Client: The target is a thymidine kinase from Flavobacteriales, or possibly one domain of it: MVYILTGDIQTGKSYALNAWLKNKSNVVGLLSLCNTDGTRNFTDIRNKQTFSMHANDKDTEEQKIYVGRFIFSKLAFEMANSIIQFEVHQTDYTYLIVDELGKLELKQSGLYVSTRKLATKFEGETNTHLILVVRSALLDQVIEHYNLKPHKILHKADLKLL

My starting design is a minibinder of 79 residues: MSARNLRMFIEQLSKFLKYNKEFLELLDRGLEDQYKFTQDDIYQMRIYMIDMYNALQAGDGETFSRLYDEYMEKFILNQ

A model of the two together, with the target as the first chain:
């Protein structure tokens, strides 16, 4: 099944996902969490490895992705895509999480490489589920861009129903 | 940052860029392509890529060099 977890910016969707998955052994994929200093990390759920989304000052301009006031690492997104690309071929989980699809993916950048055809693999599945995290402001655009057919649109309070 | 430390970072970044690109190409071709890696091998290679990235981000050239040598021995030089 394909689920979309949505809500406004700063509603704590990724925090709610992180809390929801803590006692589960059947959840894999990618989280994006904001630190108290405003920096962001990716987390590989399967192996619990965390890595910075932000570019190193010493990176070449080719390795930098500019998003508003943030400078993200192209390498960080390549590794994030590799997590999703690996997990789509595994069979030892119930939930695959992709946190988050946003403006970069609407421009066919960021996580788009690993996610562009991802939902079609889960739309007919009853025992394995995809959870896509999308801000409410971008929800309609992401649904159209990916041609999504979600089974259900969730808010953070609905995670207990899964 | 010293000129020596910057040169070391650039060299290690270049090594990482090369093998990260090759790893991503391997994922696109599938698990039993020309390198004949198992799913566990691919999983371990991803762990190394993330650990090497984190060493680069921390400016930890010694940790990067150790991880790079291990990756080369396990997955590249044994083909």
């Amino acid at each position: 099944m394909v689920y979309i977890l949505t809500g406004d910016i700063q509603t704590g969707k990724s925090y709610a996902l992180n809390a929801w998955l803590k006692n589960k052994s059947n959840v894999v994929g990618l989280l994006s969490l904001c630190n108290t200093d405003g920096t962001r990390n990716f987390t590989d759920i399967r192996n619990k490895q965390t890595f910075s989304m932000h570019a190193n000052d010493k990176d070449t301009e080719e390795q930098k992705i500019y998003v508003g006031r943030f400078i993200f690492s192209k390498l960080a997104f390549e590794m994030a895509n590799s997590i999703i690309q690996f997990e789509v071929h595994q069979t030892d989980y119930t939930y695959l999480i992709v946190d988050e699809l946003g403006k970069l993916e609407l421009k066919q950048s960021g996580l788009y490489v690993s996610t562009r055809k991802l939902a079609t693999k889960f739309e007919g599945e009853t025992n394995t589920h995809l959870i896509l995290v999308v801000r409410s402001a971008l929800l309609d655009q992401v649904i159209e861009h990916y041609n999504l057919k979600p089974h259900k649109i969730l808010h953070k309070a609905d995670l207990k129903l899964l | 940052m010293s000129a020596r430390n910057l040169r070391m970072f650039i060299e290690q970044l270049s090594k990482f860029l090369k093998y990260n690109k090759e790893f991503l190409e391997l994922l696109d071709r599938g698990l039993e392509d020309q390198y004949k890696f198992t799913q566990d091998d691919i999983y371990q290679m991803r762990i190394y890529m993330i650990d090497m990235y984190n060493a680069l981000q921390a400016g930890d050239g010694e940790t990067f060099s150790r991880l790079y040598d291990e990756y080369m021995e396990k997955f590249i030089l044994n083909q």

Where does it sit?

Consultant: The structures and binding outcomes here are all computed, with nothing measured. Binder helix 2 lies along the target strand containing Q49 to S52 and against a helical face bearing L75, A76, M79, I83 and F86. Binder helix 1 runs alongside, from the target's K58 loop to S82.

Client: What does Y53H do, in helix 2?

Consultant: Predicted binding is greatly reduced. The binder's tyrosine nestles among target F51, L75, A76 and M79, and hydrogen-bonds to S73 and the backbone of S52. Histidine keeps only L75 and A76, and other binder contacts with target N56 and K58 weaken or vanish. The smaller, more polar ring probably cannot fill the space or reach those hydrogen-bond partners.

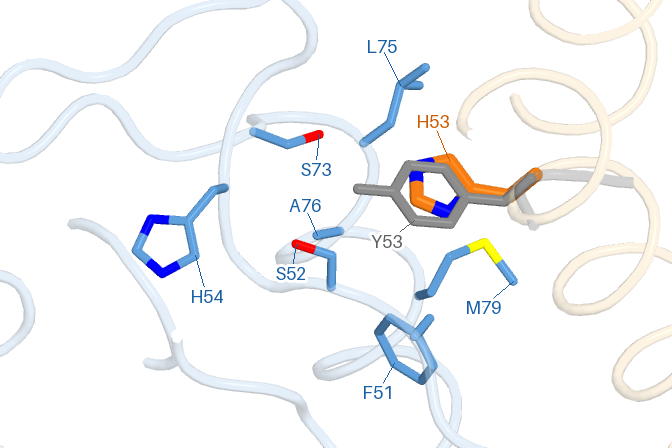
Y53H, with the old side chain in gray, the new one in orange, and target residues including F51, S52, S73 and M79 in blue. Dashes in these pictures mark polar contacts in a single prediction; the description keeps to bonds found in a majority of the models.

Client: And Y53S?

Consultant: This variant is predicted to bind far more weakly. Serine only grazes target M79, and binder F9 and F16 lose their target contacts too. A hydroxyl seems of little use without the ring that positions it and covers the hydrophobic surface.

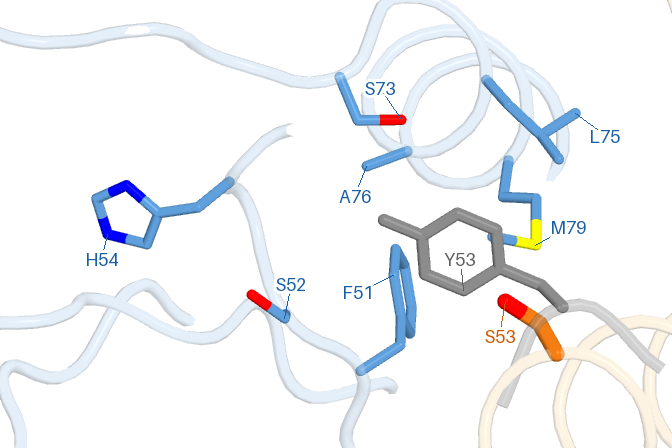
Y53S beside target F51, S73, L75 and M79.

Client: What about L13R, in helix 1?

Consultant: It is computed to be unfavorable. The leucine lightly brushes target D59 and L75, whereas arginine forms a salt bridge with D59. An exposed ion pair often gains little over contact with water, and it may not repay the loss of a hydrophobic side chain here.

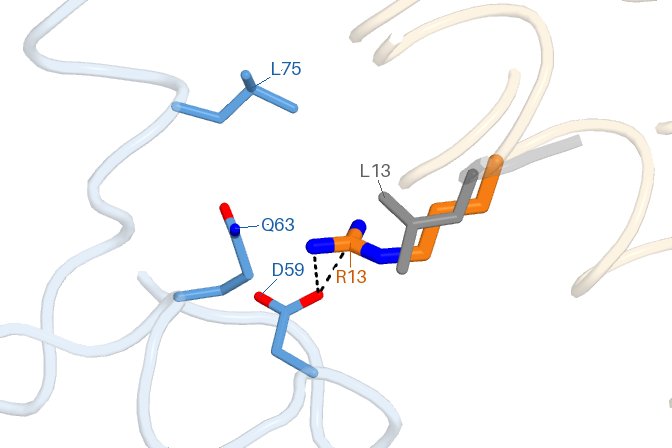
L13R with target D59, Q63 and L75.

Client: How does F37Y fare, in the loop before helix 2?

Consultant: Predicted affinity increases, and this variant becomes the parent sequence. Neither ring makes lasting contact with the target. Elsewhere, binder I47 loses its packing against target Q49, and binder Q57 its hydrogen bond to target N56, so the contacts do not explain the gain. The added hydroxyl might suit the binder's own loop.

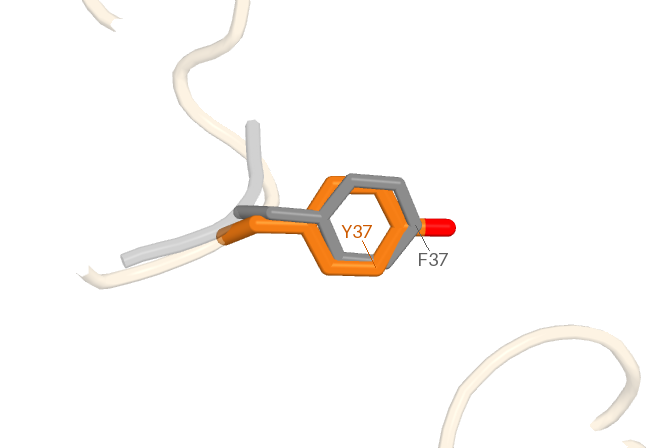
F37Y, with no target residue near enough to draw.

Client: With that in place, what happens with L17F?

Consultant: Predicted binding is reduced. In helix 1, the leucine touches target Q63 and L75, while phenylalanine keeps only L75. Binder Q57 regains its bond to target N56, but the rigid ring apparently fits less well than leucine.

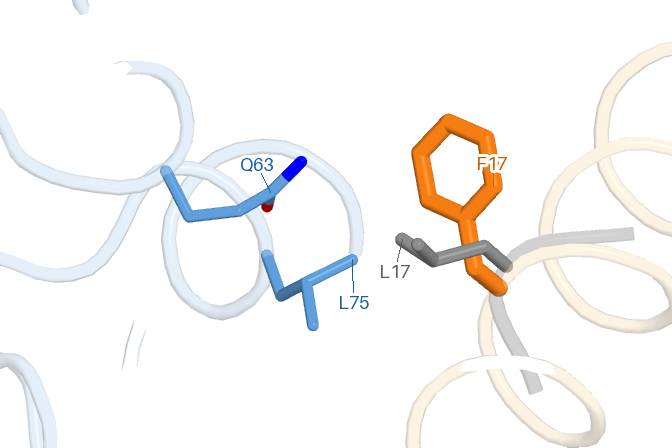
L17F next to target Q63 and L75.

Client: And I47V, in helix 2?

Consultant: It is predicted to be tolerated, with binding about unchanged, and the parent sequence stays as it is. This binder residue hydrogen-bonds to target Q49 through backbone atoms, an interaction that valine preserves. The extra carbon of isoleucine seems to add little.

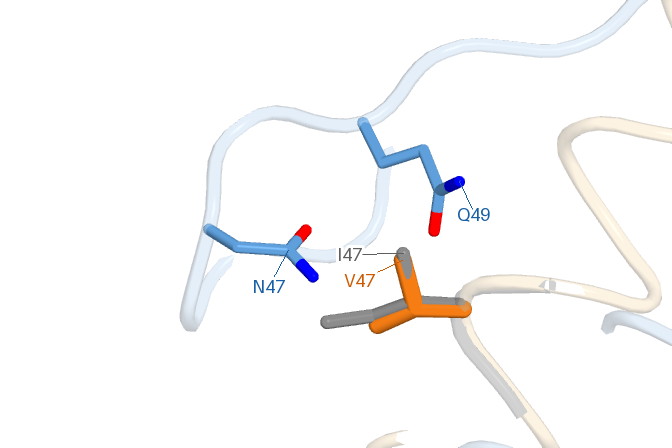
I47V near target N47 and Q49.

Client: What is the prediction for Y53M?

Consultant: The mutation is predicted to be severely damaging. Methionine still reaches target F51, L75 and M79, but loses A76 and the hydrogen bonds to S52 and S73. The binder also settles differently: helix 1 picks up new contacts while giving up others, including the bond from its N20 to target E78. Taken with histidine and serine, this suggests that the site needs tyrosine's combination of a large ring and a well-placed polar group.

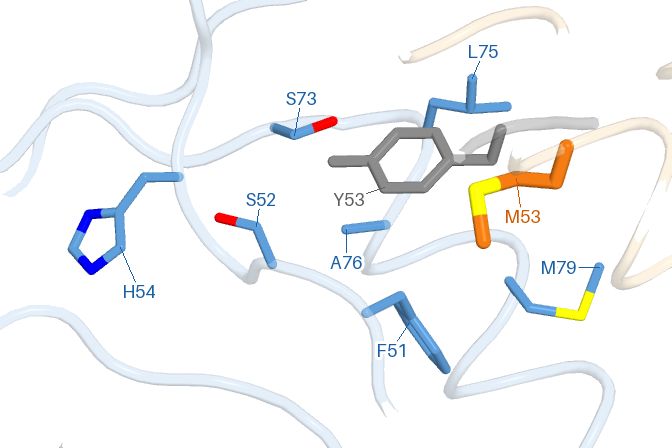
Y53M among target F51, S52, S73, L75, A76 and M79.

Client: How about Y43F, nearer the start of helix 2?

Consultant: The variant is predicted to bind more weakly. Both rings rest against target R46, N47 and F86, but only tyrosine hydrogen-bonds to N47. Since the mutation removes just the hydroxyl, that bond is the likely difference.

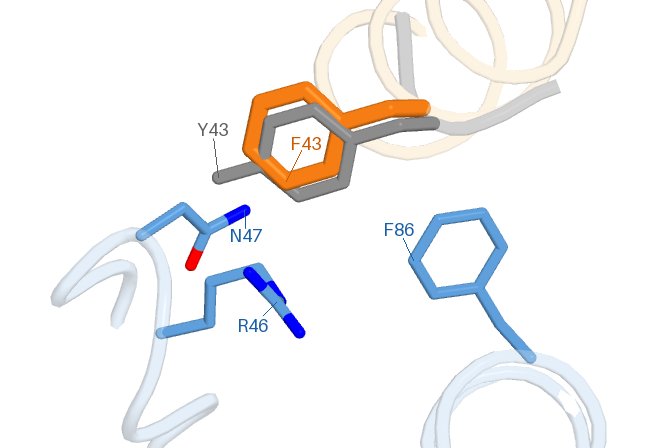
Y43F against target R46, N47 and F86.

Client: What does I50A do?

Consultant: Predicted affinity decreases sharply. From the middle of binder helix 2, isoleucine spans target Q49, F51 and M79, connecting the strand to the helical face. Alanine reaches only Q49, which probably leaves a gap over the hydrophobic F51 and M79.

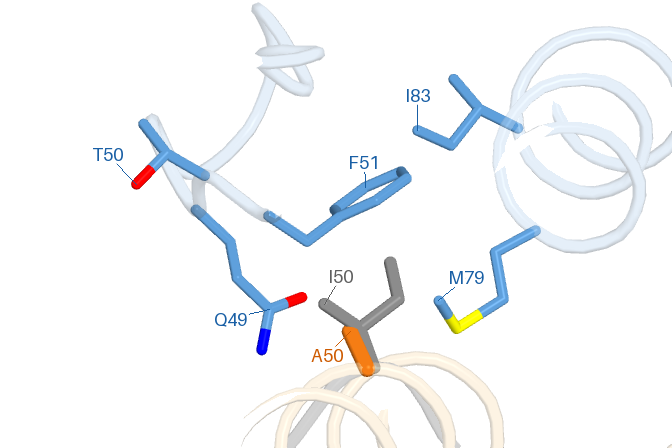
I50A with target Q49, F51, M79 and I83.

Client: And Q57F, further along that helix?

Consultant: That is computed to be strongly unfavorable. The glutamine hydrogen-bonds to the backbone of target H54. Phenylalanine instead leans against target S52 and N56, with a backbone hydrogen bond to N56, and binder Y43 loses its bond to target N47. The target's polar loop likely favors a side chain that can satisfy its backbone, which a phenyl ring cannot do.

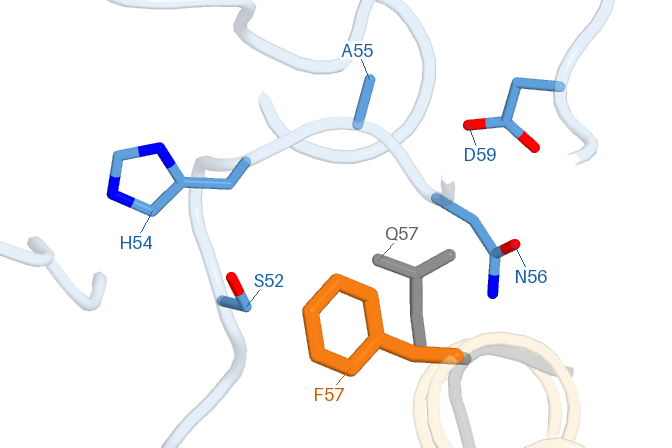
Q57F beside target S52, H54 and N56.

Client: What about I42L, early in helix 2?

Consultant: Predicted binding is reduced. Both side chains touch target F86, and binder Q57 even recovers its bond to target N56, so the contacts offer no clear reason. Moving the side chain's branch point may alter the fit against F86 or within the binder.

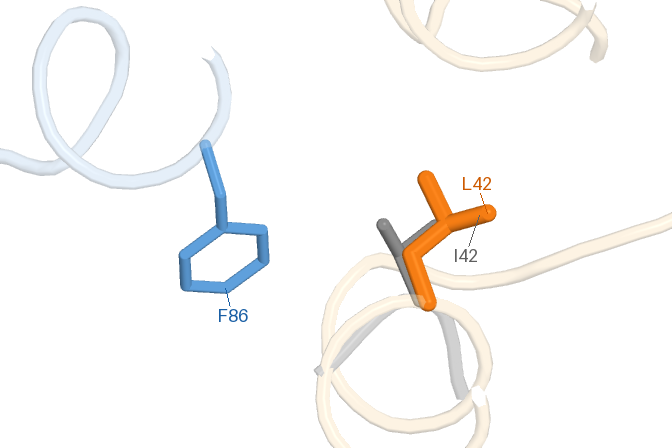
I42L next to target F86.

Client: How does M49A come out, also in helix 2?

Consultant: It is predicted to be advantageous, so the parent sequence now carries F37Y/M49A. Methionine and alanine both merely skim target M79, and the differences appear elsewhere. Binder I10 now meets target Q63 and L75, and binder L17 meets M79, while binder M1 and F9 give up packing against target K58, and binder F16 leaves L75. Removing bulk may let helix 1 settle more comfortably against the target.

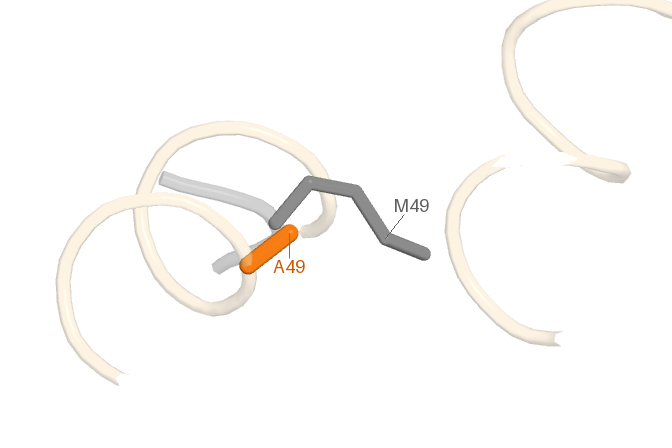
M49A, with no target residue within drawing range.

Client: What happens with A49V on that parent sequence?

Consultant: Predicted affinity decreases. Valine makes firmer contact with target M79, but binder L6 loses target K58, I10 loses Q63, and L17 loses M79. With alanine ahead of both methionine and valine, a small residue here seems to leave room for helix 1. Valine is also less suited to a helix.

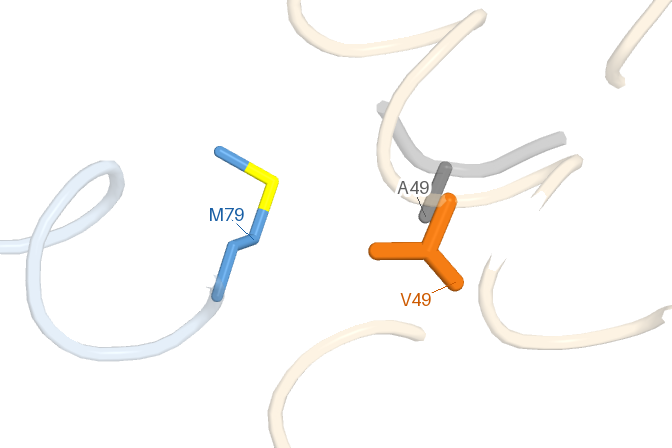
A49V near target M79.

Client: And D28Q, in helix 1?

Consultant: This one is predicted to bind more weakly. The aspartate hydrogen-bonds to target H89, whereas glutamine finds no consistent partner. Contacts along helix 1 also reshuffle, with binder L24 trading target S82 for H89 and binder L17 losing target M79. The short, charged side chain may help hold this end of the helix in place.

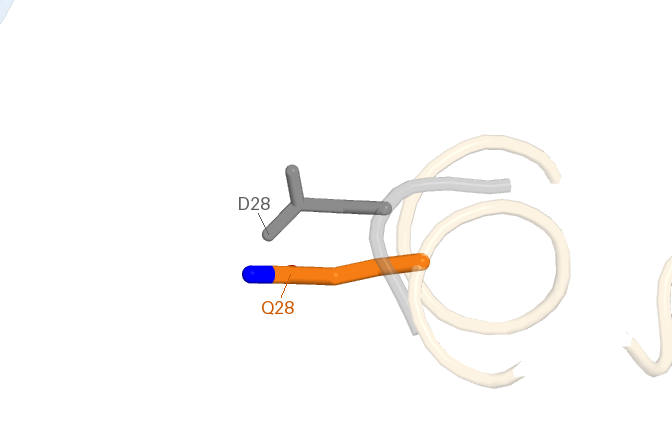
D28Q, with the old binder overlaid on the new pose and no target residue close enough to show.

Client: What does R46I do, in binder helix 2?

Consultant: Predicted binding is greatly reduced. The binder's arginine forms a salt bridge with target D44 and lies against S82 and I83. Isoleucine replaces these with a contact to target F86, the binder moves on the surface, and its L6, L17 and L24 lose contacts. Arginine probably suits this spot because its long chain packs while its charged tip reaches D44, though this mutation cannot separate those roles.

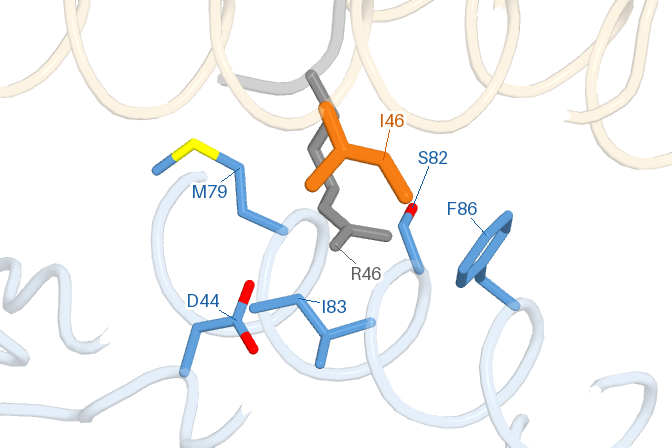
Binder R46I with target D44, S82, I83 and F86.

Client: Which design is best overall?

Consultant: The one carrying F37Y/M49A. It is predicted to bind far more tightly than the starting design, and its modelled interface is confident.

Its sequence is: MSARNLRMFIEQLSKFLKYNKEFLELLDRGLEDQYKYTQDDIYQMRIYAIDMYNALQAGDGETFSRLYDEYMEKFILNQ

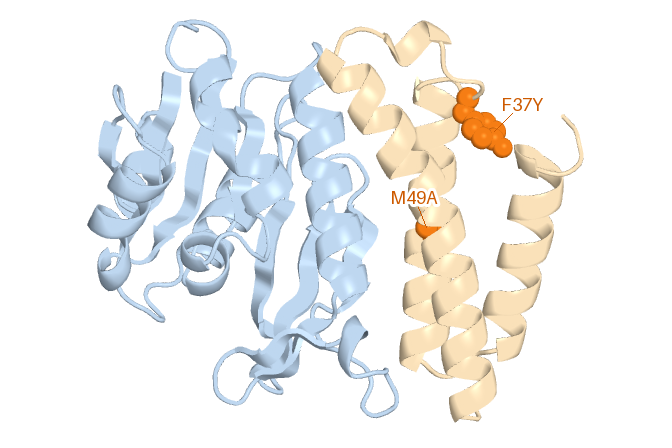
The final complex, with the target in pale blue, the binder in pale orange, and the side chains changed by F37Y/M49A as orange spheres.

Client: So what does this target want from a binder?

Consultant: The predictions favor an interface carried by binder helix 2. Y53 supplies a large ring and hydrogen bonding among target F51, S52, S73, L75 and M79. I50 supplies hydrophobic bulk over target F51 and M79, binder R46 a long, positive side chain for target D44, and Q57 a polar group for the backbone of target H54. Replacing any of these brings a large predicted loss in every variant tried.

Around that core, the predictions favor tyrosine at binder 43 for target N47, aspartate at 28 for target H89, isoleucine at 42, and leucine at 13 and 17. Binder position 47 accepts isoleucine or valine. The predicted gains come from positions with little or no direct contact: tyrosine at 37 and a small alanine at 49.

They argue against shrinking the central hydrophobic residues, removing the polar groups at those anchoring positions, or adding bulk at binder 49. A new contact is not enough reason for a mutation either, since L13R, Q57F and A49V each make or strengthen one and all lower predicted affinity.